# Reading an antibody interface with ribosomal protein uS8

The target is uS8, a protein of the small ribosomal subunit of *Mesorhizobium japonicum*. The site is mostly loops, bordered by helix and strand, and mixes hydrophobic and charged side chains.

Target sequence: MSLSDPLGDMLTRIRNAYGRKKSSVSTPASRLRTRVLDVLKAEGYIRDYSQTDFDNGKSEIEIELKYFDGAPVVREIARVSKPGRRVYVSAKSIPHVANGLGIAILSTPKGVMADHEAREQNVGGEILCQIF

Starting antibody Fv: VH: QVQLVQSGAEVKKPGASVKVSCKAFGYTGRLSVIHWVRQAPGQGLEWVGWINPSDGITNYAQKFQGRVTMTRDTSISTAYMELSRLRSDDTAVYYCARNPGEPGLRGVLYYWGQGTMVTVSS VL: DIQMTQSPSSVSASVGDRVTIACRASQSIDYLLNWYQQRPGKAPQLLIYAASTLKSGVPSRFSGSGSGTDFTLTINSLQPEDFATYYCQQSRNLPPTFGGGTKLEIK

A model of the two together, with the target as the first chain:
Amino acid sequence: MSLSDPLGDMLTRIRNAYGRKKSSVSTPASRLRTRVLDVLKAEGYIRDYSQTDFDNGKSEIEIELKYFDGAPVVREIARVSKPGRRVYVSAKSIPHVANGLGIAILSTPKGVMADHEAREQNVGGEILCQIF
Amino acid sequence: QVQLVQSGAEVKKPGASVKVSCKAFGYTGRLSVIHWVRQAPGQGLEWVGWINPSDGITNYAQKFQGRVTMTRDTSISTAYMELSRLRSDDTAVYYCARNPGEPGLRGVLYYWGQGTMVTVSS
Amino acid sequence: DIQMTQSPSSVSASVGDRVTIACRASQSIDYLLNWYQQRPGKAPQLLIYAASTLKSGVPSRFSGSGSGTDFTLTINSLQPEDFATYYCQQSRNLPPTFGGGTKLEIK
């Protein structure tokens, strides 16, 4: 069975794991997933992640979830651009998530980065997801 | 443990400016912002604005746009709020407050300074 | 701006009582509602954020509930140190806005 939106699947797994108060969650590995996880870690939305490569050629990522005062640090995590409906913005039109309380993660010509980094570098791109 | 220590009380005349400092002991992390909140005598709480000390980016309440300037000196872990063209109704205790440095909690006033009384009188 | 309305403006109660304070937002703020305690002559202190999450070290007799526009702070079995003014505050939109406060007085 193929996944039509592998990034969306990972984000759903993270959301569900937080709802169940899990300490970690697994997802299949991919470059896009790891680039998004790098931003989530750098912005403090997850504690860490690690990749395990198996003998059958498959790779899995284990994501360490983050809590503060016993509550998840992620309130909302949502896919924005989808394979069947892409969403692009210029550097000047990058939205502010929750009036600056959250972030958007963009795929840009200079890499996958948070919205505040994209504004600083004056690049636009595809809005992959938003977190709050 | 995070501690916020503010500068001492100020007495000013109308038309003057005041600059209040807020030193954050135990400060860490770029996810933190410093909020400023004021409270006139016998009144409730009013948000003035915030500054992100890591990049200096600010957000001011509309009421204070053009009169407030928030700055920081990262070398001494200190944020400043300057309010100009003071009026008698600016008399208040001015508090600094911080979020806990966690994402999604920037609007949560988790840690508070002791307050700085600013009195504006002729 | 989102207007925050607290009720009652004051309440008299005795040690051991249960007190409920209401806070209403002029539009939905989801769960982004925080509660502060201010004792006379002191800075405010955070009690609860995200509607129901207790700050570390806050006694369990404090609890918060609600979502959308209607929120409550409940204090079970009041203690002498609980006589203070309580403020709600929304952190959904800039500017953050506060309720007018509820003064809890000893009977």

HC and LC mark the antibody's heavy and light chains, each numbered sequentially rather than by an antibody scheme. Every structure and outcome here comes from prediction, with no affinity measured. Each mutant is compared with the parent sequence, meaning the best design so far.

## HC Asn52Leu

Q: HC Asn52, in CDR-H2, has no stable contact with the target. What does leucine do here?

A: The mutant underperforms in silico. Leucine finds no partner either, and although HC Arg106 gains contact with target Leu101, the contacts do not explain the decline.

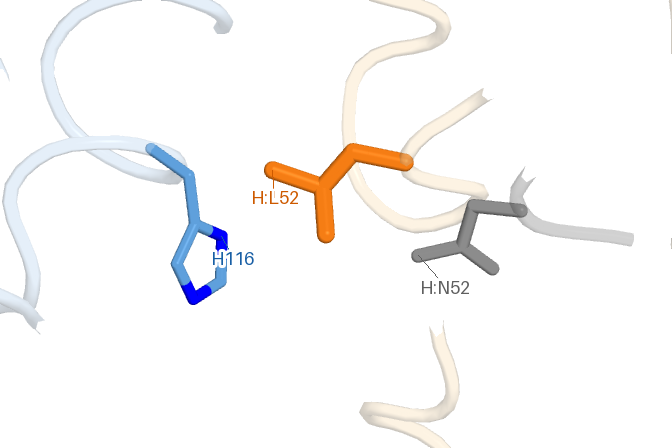
HC Asn52Leu with target His116, showing the old side chain in gray, the new in orange and the target in blue. Only one of the repeated predictions is pictured each time, with dashes for its possible hydrogen bonds; only those that persist from model to model count as bonds in the text.

## HC Pro103Phe/Tyr110Glu

Q: In CDR-H3, HC Pro103 rests on target Gly44 and Tyr45, while HC Tyr110 lies against target Phe68 and hydrogen-bonds to Asp69. How do phenylalanine and glutamate compare?

A: They underperform in silico by a wide margin, and the complex cannot be modelled reliably. Phenylalanine may crowd the site, or glutamate may repel target Asp69.

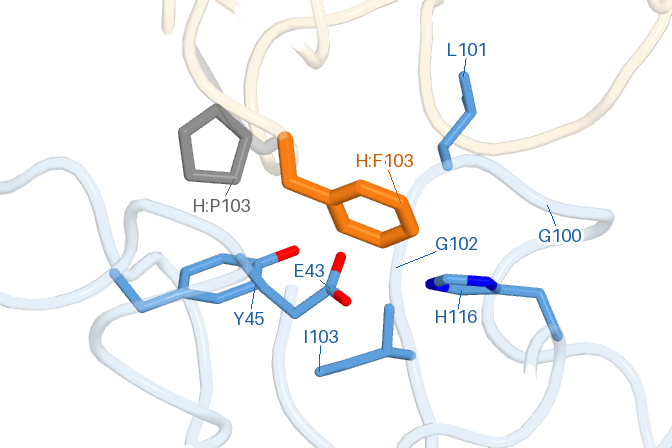
HC Pro103Phe with target residues including Glu43, Tyr45 and Leu101.

## LC Tyr31Lys/Thr53Asn

Q: LC Tyr31 in CDR-L1 leans on target Arg75, and LC Thr53 in CDR-L2 grazes target Asp69 and Ala71. What follows from swapping in lysine and asparagine?

A: This pair underperforms badly in silico, with no dependable placement on the target. Lysine could repel target Arg75, but neither swap is tested alone.

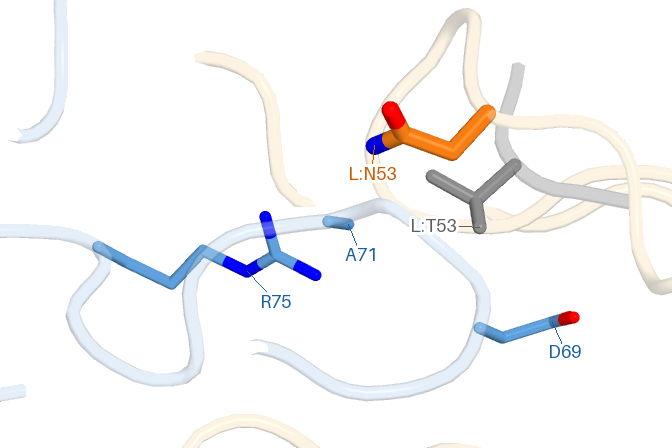
LC Thr53Asn with target Asp69, Ala71 and Arg75.

## HC Gly104Ile

Q: HC Gly104 in CDR-H3 only brushes target Tyr45 and Leu101. What happens when it gains a branched side chain?

A: Isoleucine underperforms in silico and leaves the docking uncertain. The loop may need glycine's small size or backbone freedom.

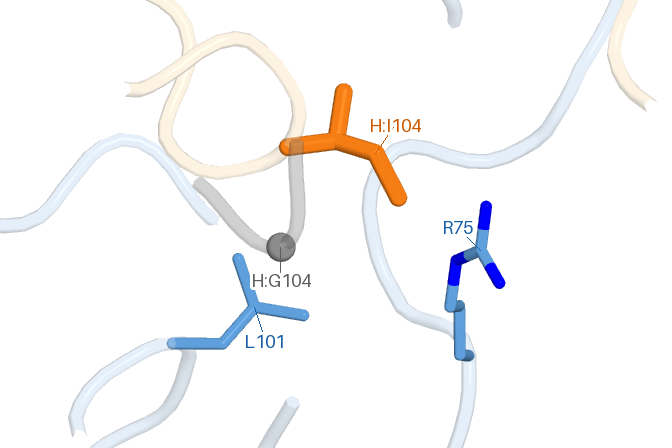
HC Gly104Ile with target Arg75 and Leu101.

## HC Gly107Leu

Q: Another CDR-H3 glycine, HC Gly107, just reaches target Leu101. How does leucine fare?

A: It outperforms in silico and joins the parent sequence. HC Leu107 settles against target Leu101, plausibly burying hydrophobic surface that glycine cannot cover. Elsewhere, HC Arg30 now meets target His116 and hydrogen-bonds to it.

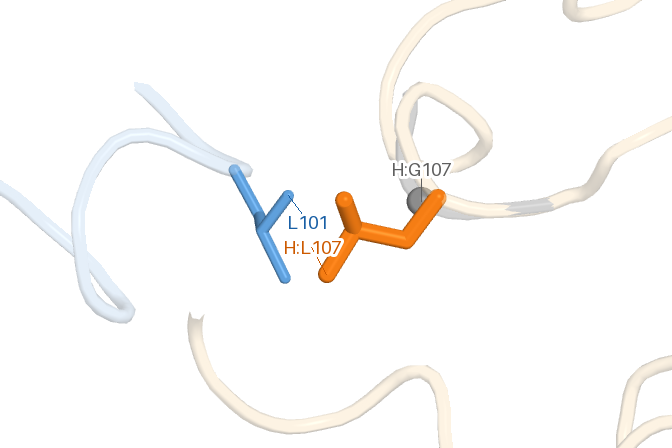
HC Gly107Leu with target Leu101.

## HC Arg106Pro

Q: HC Arg106 in CDR-H3 hydrogen-bonds to the backbone of target Gly100. What does proline change?

A: The swap underperforms in silico. Proline contacts target Leu101 and Phe132, HC Val33 and Trp50 also reach that leucine, and HC Gly104 forms a backbone hydrogen bond with target Val73. Losing the arginine's bond and the contact between HC Leu107 and target Leu101 may outweigh these gains.

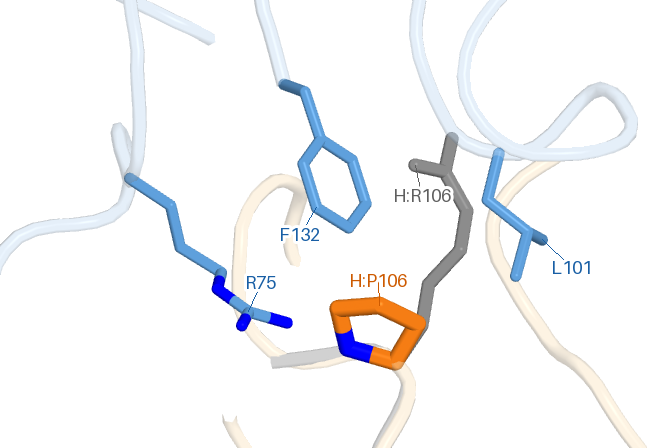
HC Arg106Pro with target Arg75, Leu101 and Phe132, the old binder overlaid on the new pose.

## HC Arg106Pro/LC Pro95Ser

Q: HC Arg106 still bonds to target Gly100, while LC Pro95 in CDR-L3 has no regular target partner. What if they become proline and serine together?

A: The combination outperforms in silico, and both swaps carry forward. HC Pro106 again meets target Leu101 and Phe132 as HC Leu107 loses its contact. HC Trp50 now lies against target Asn99 and Leu101, and HC Asn52 bonds to the backbone of target Gly100. Only LC Ser95 separates this mutant from the previous one. It makes no lasting target contact, so it probably acts indirectly, perhaps through loop shape.

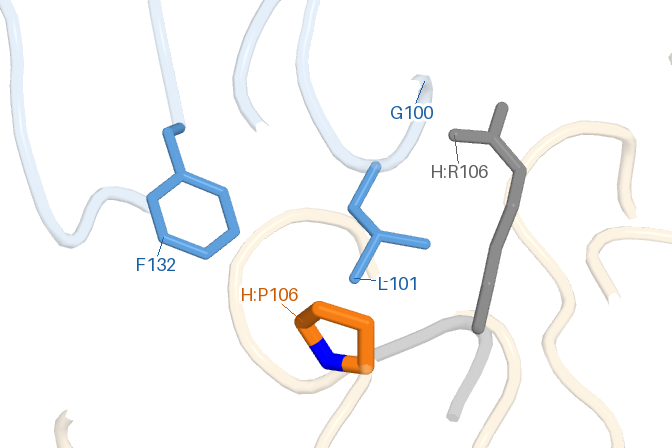
HC Arg106Pro with target Gly100, Leu101 and Phe132.

## HC Arg30Gln/Gly104Glu

Q: HC Arg30 in CDR-H1 forms a salt bridge with target Glu43 and a hydrogen bond with His116. HC Gly104 pairs backbones with target Val73. How do glutamine and glutamate fare?

A: The mutant heavily underperforms in silico. Glutamine holds neither partner. HC Glu104 takes over target Lys66 and Phe68 from HC Glu102, the backbone bond disappears, and HC Pro106 leaves target Phe132. The new salt bridge seems merely to replace an old one, and either swap could contribute to the decline.

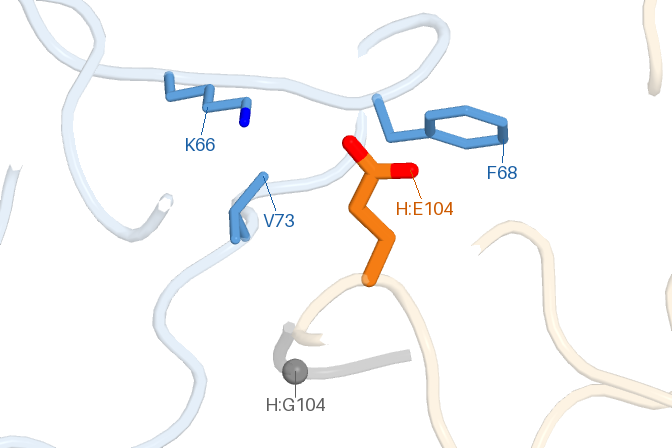
HC Gly104Glu with target Lys66, Phe68 and Val73, the old binder overlaid on the new pose.

## HC Pro103Arg

Q: HC Pro103 still sits on target Gly44 and Tyr45. What does a long, positive side chain do there?

A: It roughly ties in silico and is not kept. Arginine preserves both contacts and adds a salt bridge and hydrogen bond to target Glu43. However, HC Arg30 loses its own bridge to that glutamate, and HC Asn52 and Ile57 lose contacts, so gains and losses may cancel.

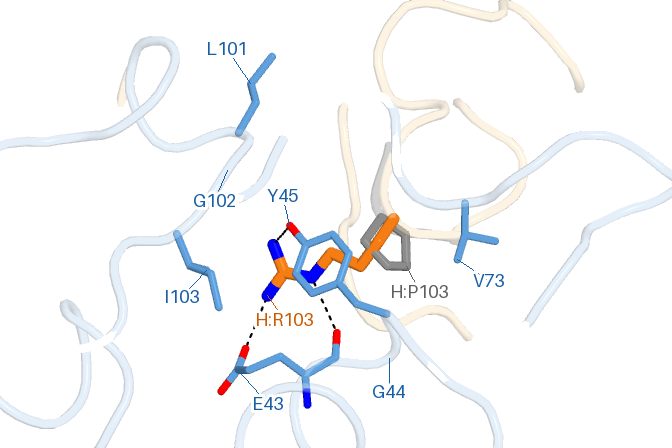
HC Pro103Arg with target residues including Glu43, Gly44 and Tyr45.

## HC Trp50Ile/Gly104Phe

Q: HC Trp50 in CDR-H2 covers target Asn99 and Leu101, and HC Gly104 bonds to target Val73. What comes of shrinking the first and enlarging the second?

A: The result underperforms sharply in silico, yielding no trustworthy arrangement. This fits a need for glycine at HC 104, though losing tryptophan's broad ring may also matter.

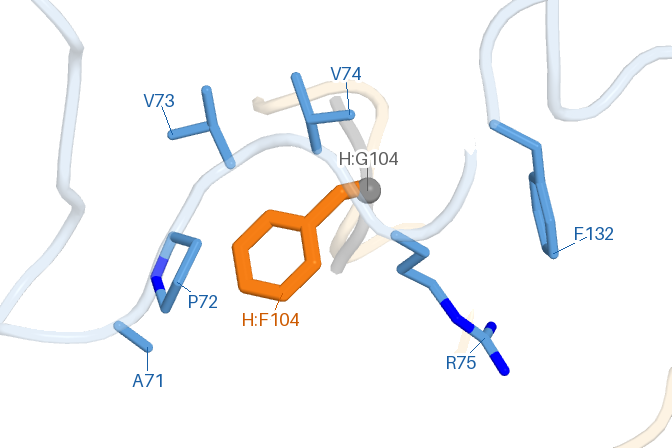
HC Gly104Phe with target residues including Val73, Arg75 and Phe132.

## LC Tyr49Val/Ser91Trp

Q: Framework residue LC Tyr49 touches target Asp69 and Ala71, hydrogen-bonding to Asp69 and the Phe68 backbone. In CDR-L3, the LC Ser91 backbone bonds to target Arg75. How do valine and tryptophan compare?

A: They come out about level in silico, so the parent sequence stays. Valine only skims target Ala71, while tryptophan keeps the backbone bond. Renewed contact between HC Leu107 and target Leu101 may help offset the missing tyrosine.

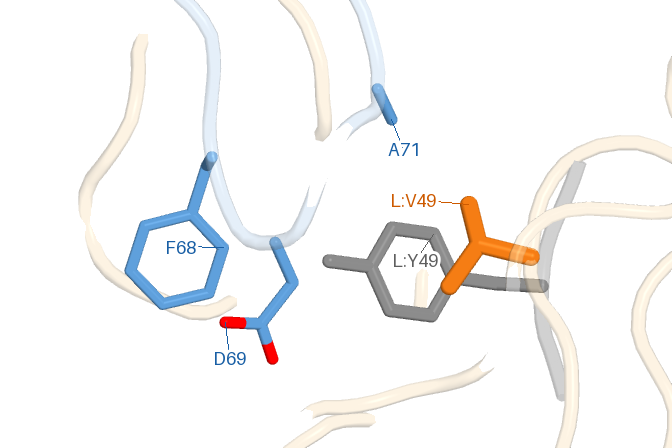
LC Tyr49Val with target Phe68, Asp69 and Ala71.

## HC Leu31Asp

Q: HC Leu31 in CDR-H1 makes glancing contact with target Glu43. What is the effect of aspartate?

A: Little changes in silico, and the swap is dropped. Aspartate stays just as peripheral, which may limit charge repulsion. Meanwhile, LC Arg92 gains a salt bridge to target Glu76 and LC Leu32 leaves target Arg75.

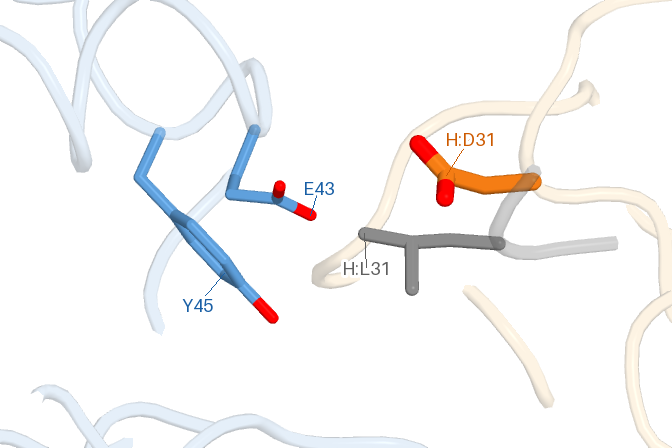
HC Leu31Asp with target Glu43 and Tyr45.

## HC Asn52Leu in the current parent sequence

Q: HC Asn52 now hydrogen-bonds to the backbone of target Gly100. How does leucine fare in this setting?

A: It outperforms in silico and is retained. Leucine nestles against target Gly100, although HC Arg30 loses its bridge to target Glu43. Glycine leaves its backbone open to close packing, and the intervening swaps probably bring HC 52 within reach of it.

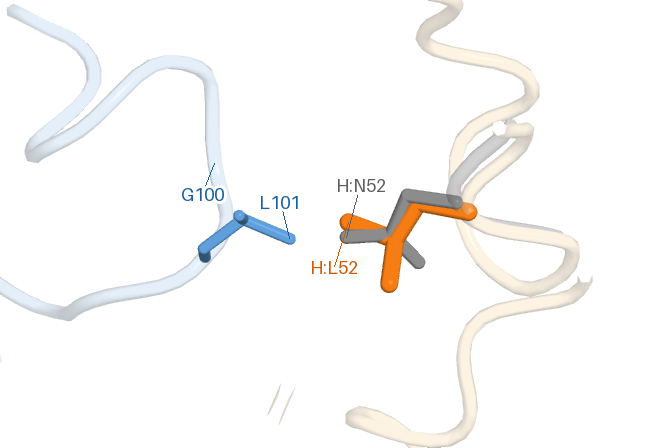
HC Asn52Leu with target Gly100 and Leu101.

## LC Ser91Asp/Asn93Ser

Q: In CDR-L3, LC Ser91 bonds through its backbone to target Arg75, while LC Asn93 now has no consistent partner. What do aspartate and serine bring?

A: The mutant about matches the parent sequence in silico and is set aside. Aspartate keeps the backbone bond and adds a salt bridge to target Arg75, while serine stays unengaged. The cost of stripping water from the charges may cancel their attraction.

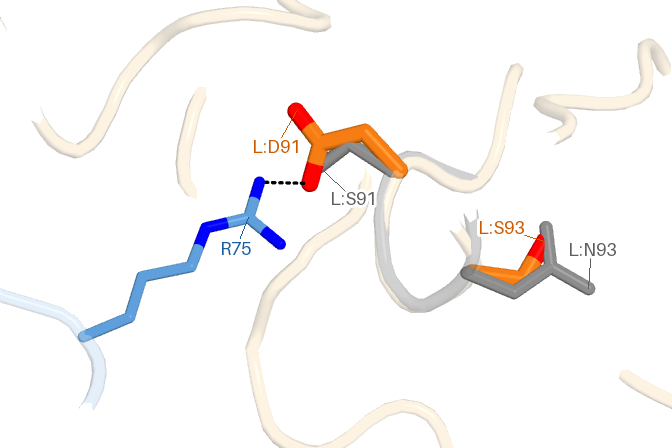
LC Ser91Asp/Asn93Ser with target Arg75.

## HC Pro106Leu/LC Asn93Ser

Q: HC Pro106 touches target Leu101 and Phe132, and LC Asn93 remains without a partner. What happens with leucine and serine?

A: Together they outperform in silico, and both are kept. HC Leu106 contacts target Leu101 but not Phe132, and HC Leu107 returns to Leu101 too. LC Ser93 makes no stable contact. Fuller hydrophobic burial is a plausible cause, though neither swap is isolated.

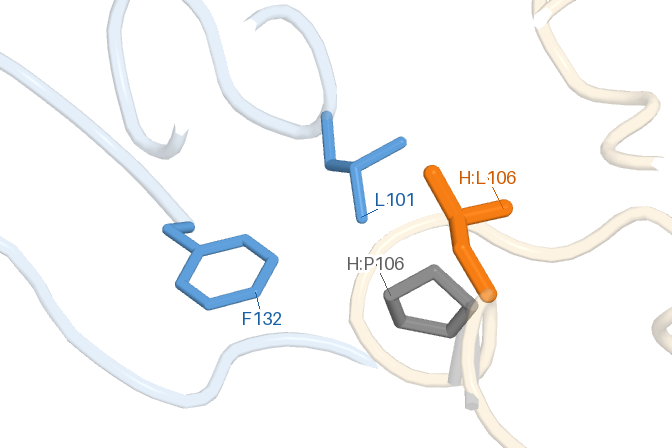
HC Pro106Leu with target Leu101 and Phe132.

## The resulting design

The best design carries HC Asn52Leu/Arg106Leu/Gly107Leu and LC Asn93Ser/Pro95Ser. It far outperforms the start in silico, with a confidently predicted interface.

Final sequence: VH: QVQLVQSGAEVKKPGASVKVSCKAFGYTGRLSVIHWVRQAPGQGLEWVGWILPSDGITNYAQKFQGRVTMTRDTSISTAYMELSRLRSDDTAVYYCARNPGEPGLLLVLYYWGQGTMVTVSS VL: DIQMTQSPSSVSASVGDRVTIACRASQSIDYLLNWYQQRPGKAPQLLIYAASTLKSGVPSRFSGSGSGTDFTLTINSLQPEDFATYYCQQSRSLSPTFGGGTKLEIK

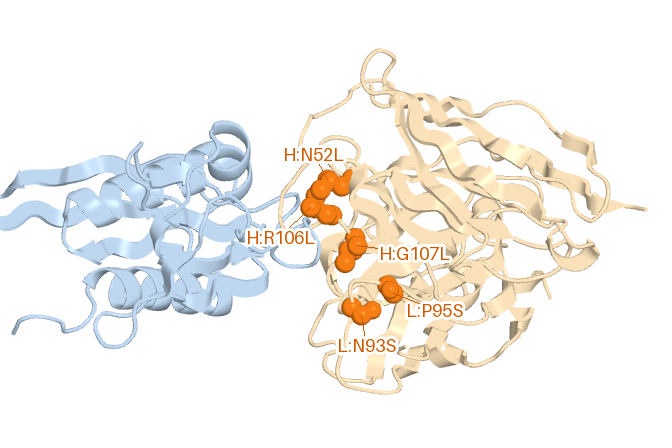
The final complex, with the target pale blue, the binder pale orange and side chains that differ from the start as orange spheres.

## What this target wants

The predictions favor hydrophobic cover over the target loop from His96 to Leu101. HC Trp50, Leu106 and Leu107 surround target Leu101, while HC Leu52, HC Ile57 and LC Leu94 cover its neighbors. Context matters: leucine at HC 52 helps only in the later background, and proline at HC 106 only alongside LC Ser95.

On a second patch, the favored models set HC Pro100, Leu105 and Tyr110 against target Phe68, pair acidic HC Glu102 with target Lys66, and offer hydrogen bonds to target Asp69. Backbone bonds link HC Gly104 to target Val73 and CDR-L3 to target Arg75.

The predictions argue against replacing HC Gly104. More tentatively, since the evidence comes from paired swaps, they discourage removing HC Arg30 or Trp50, or placing an acid at HC 110 or lysine at LC 31. Mutants with new salt bridges to target Glu43 or Arg75 show no clear predicted gain.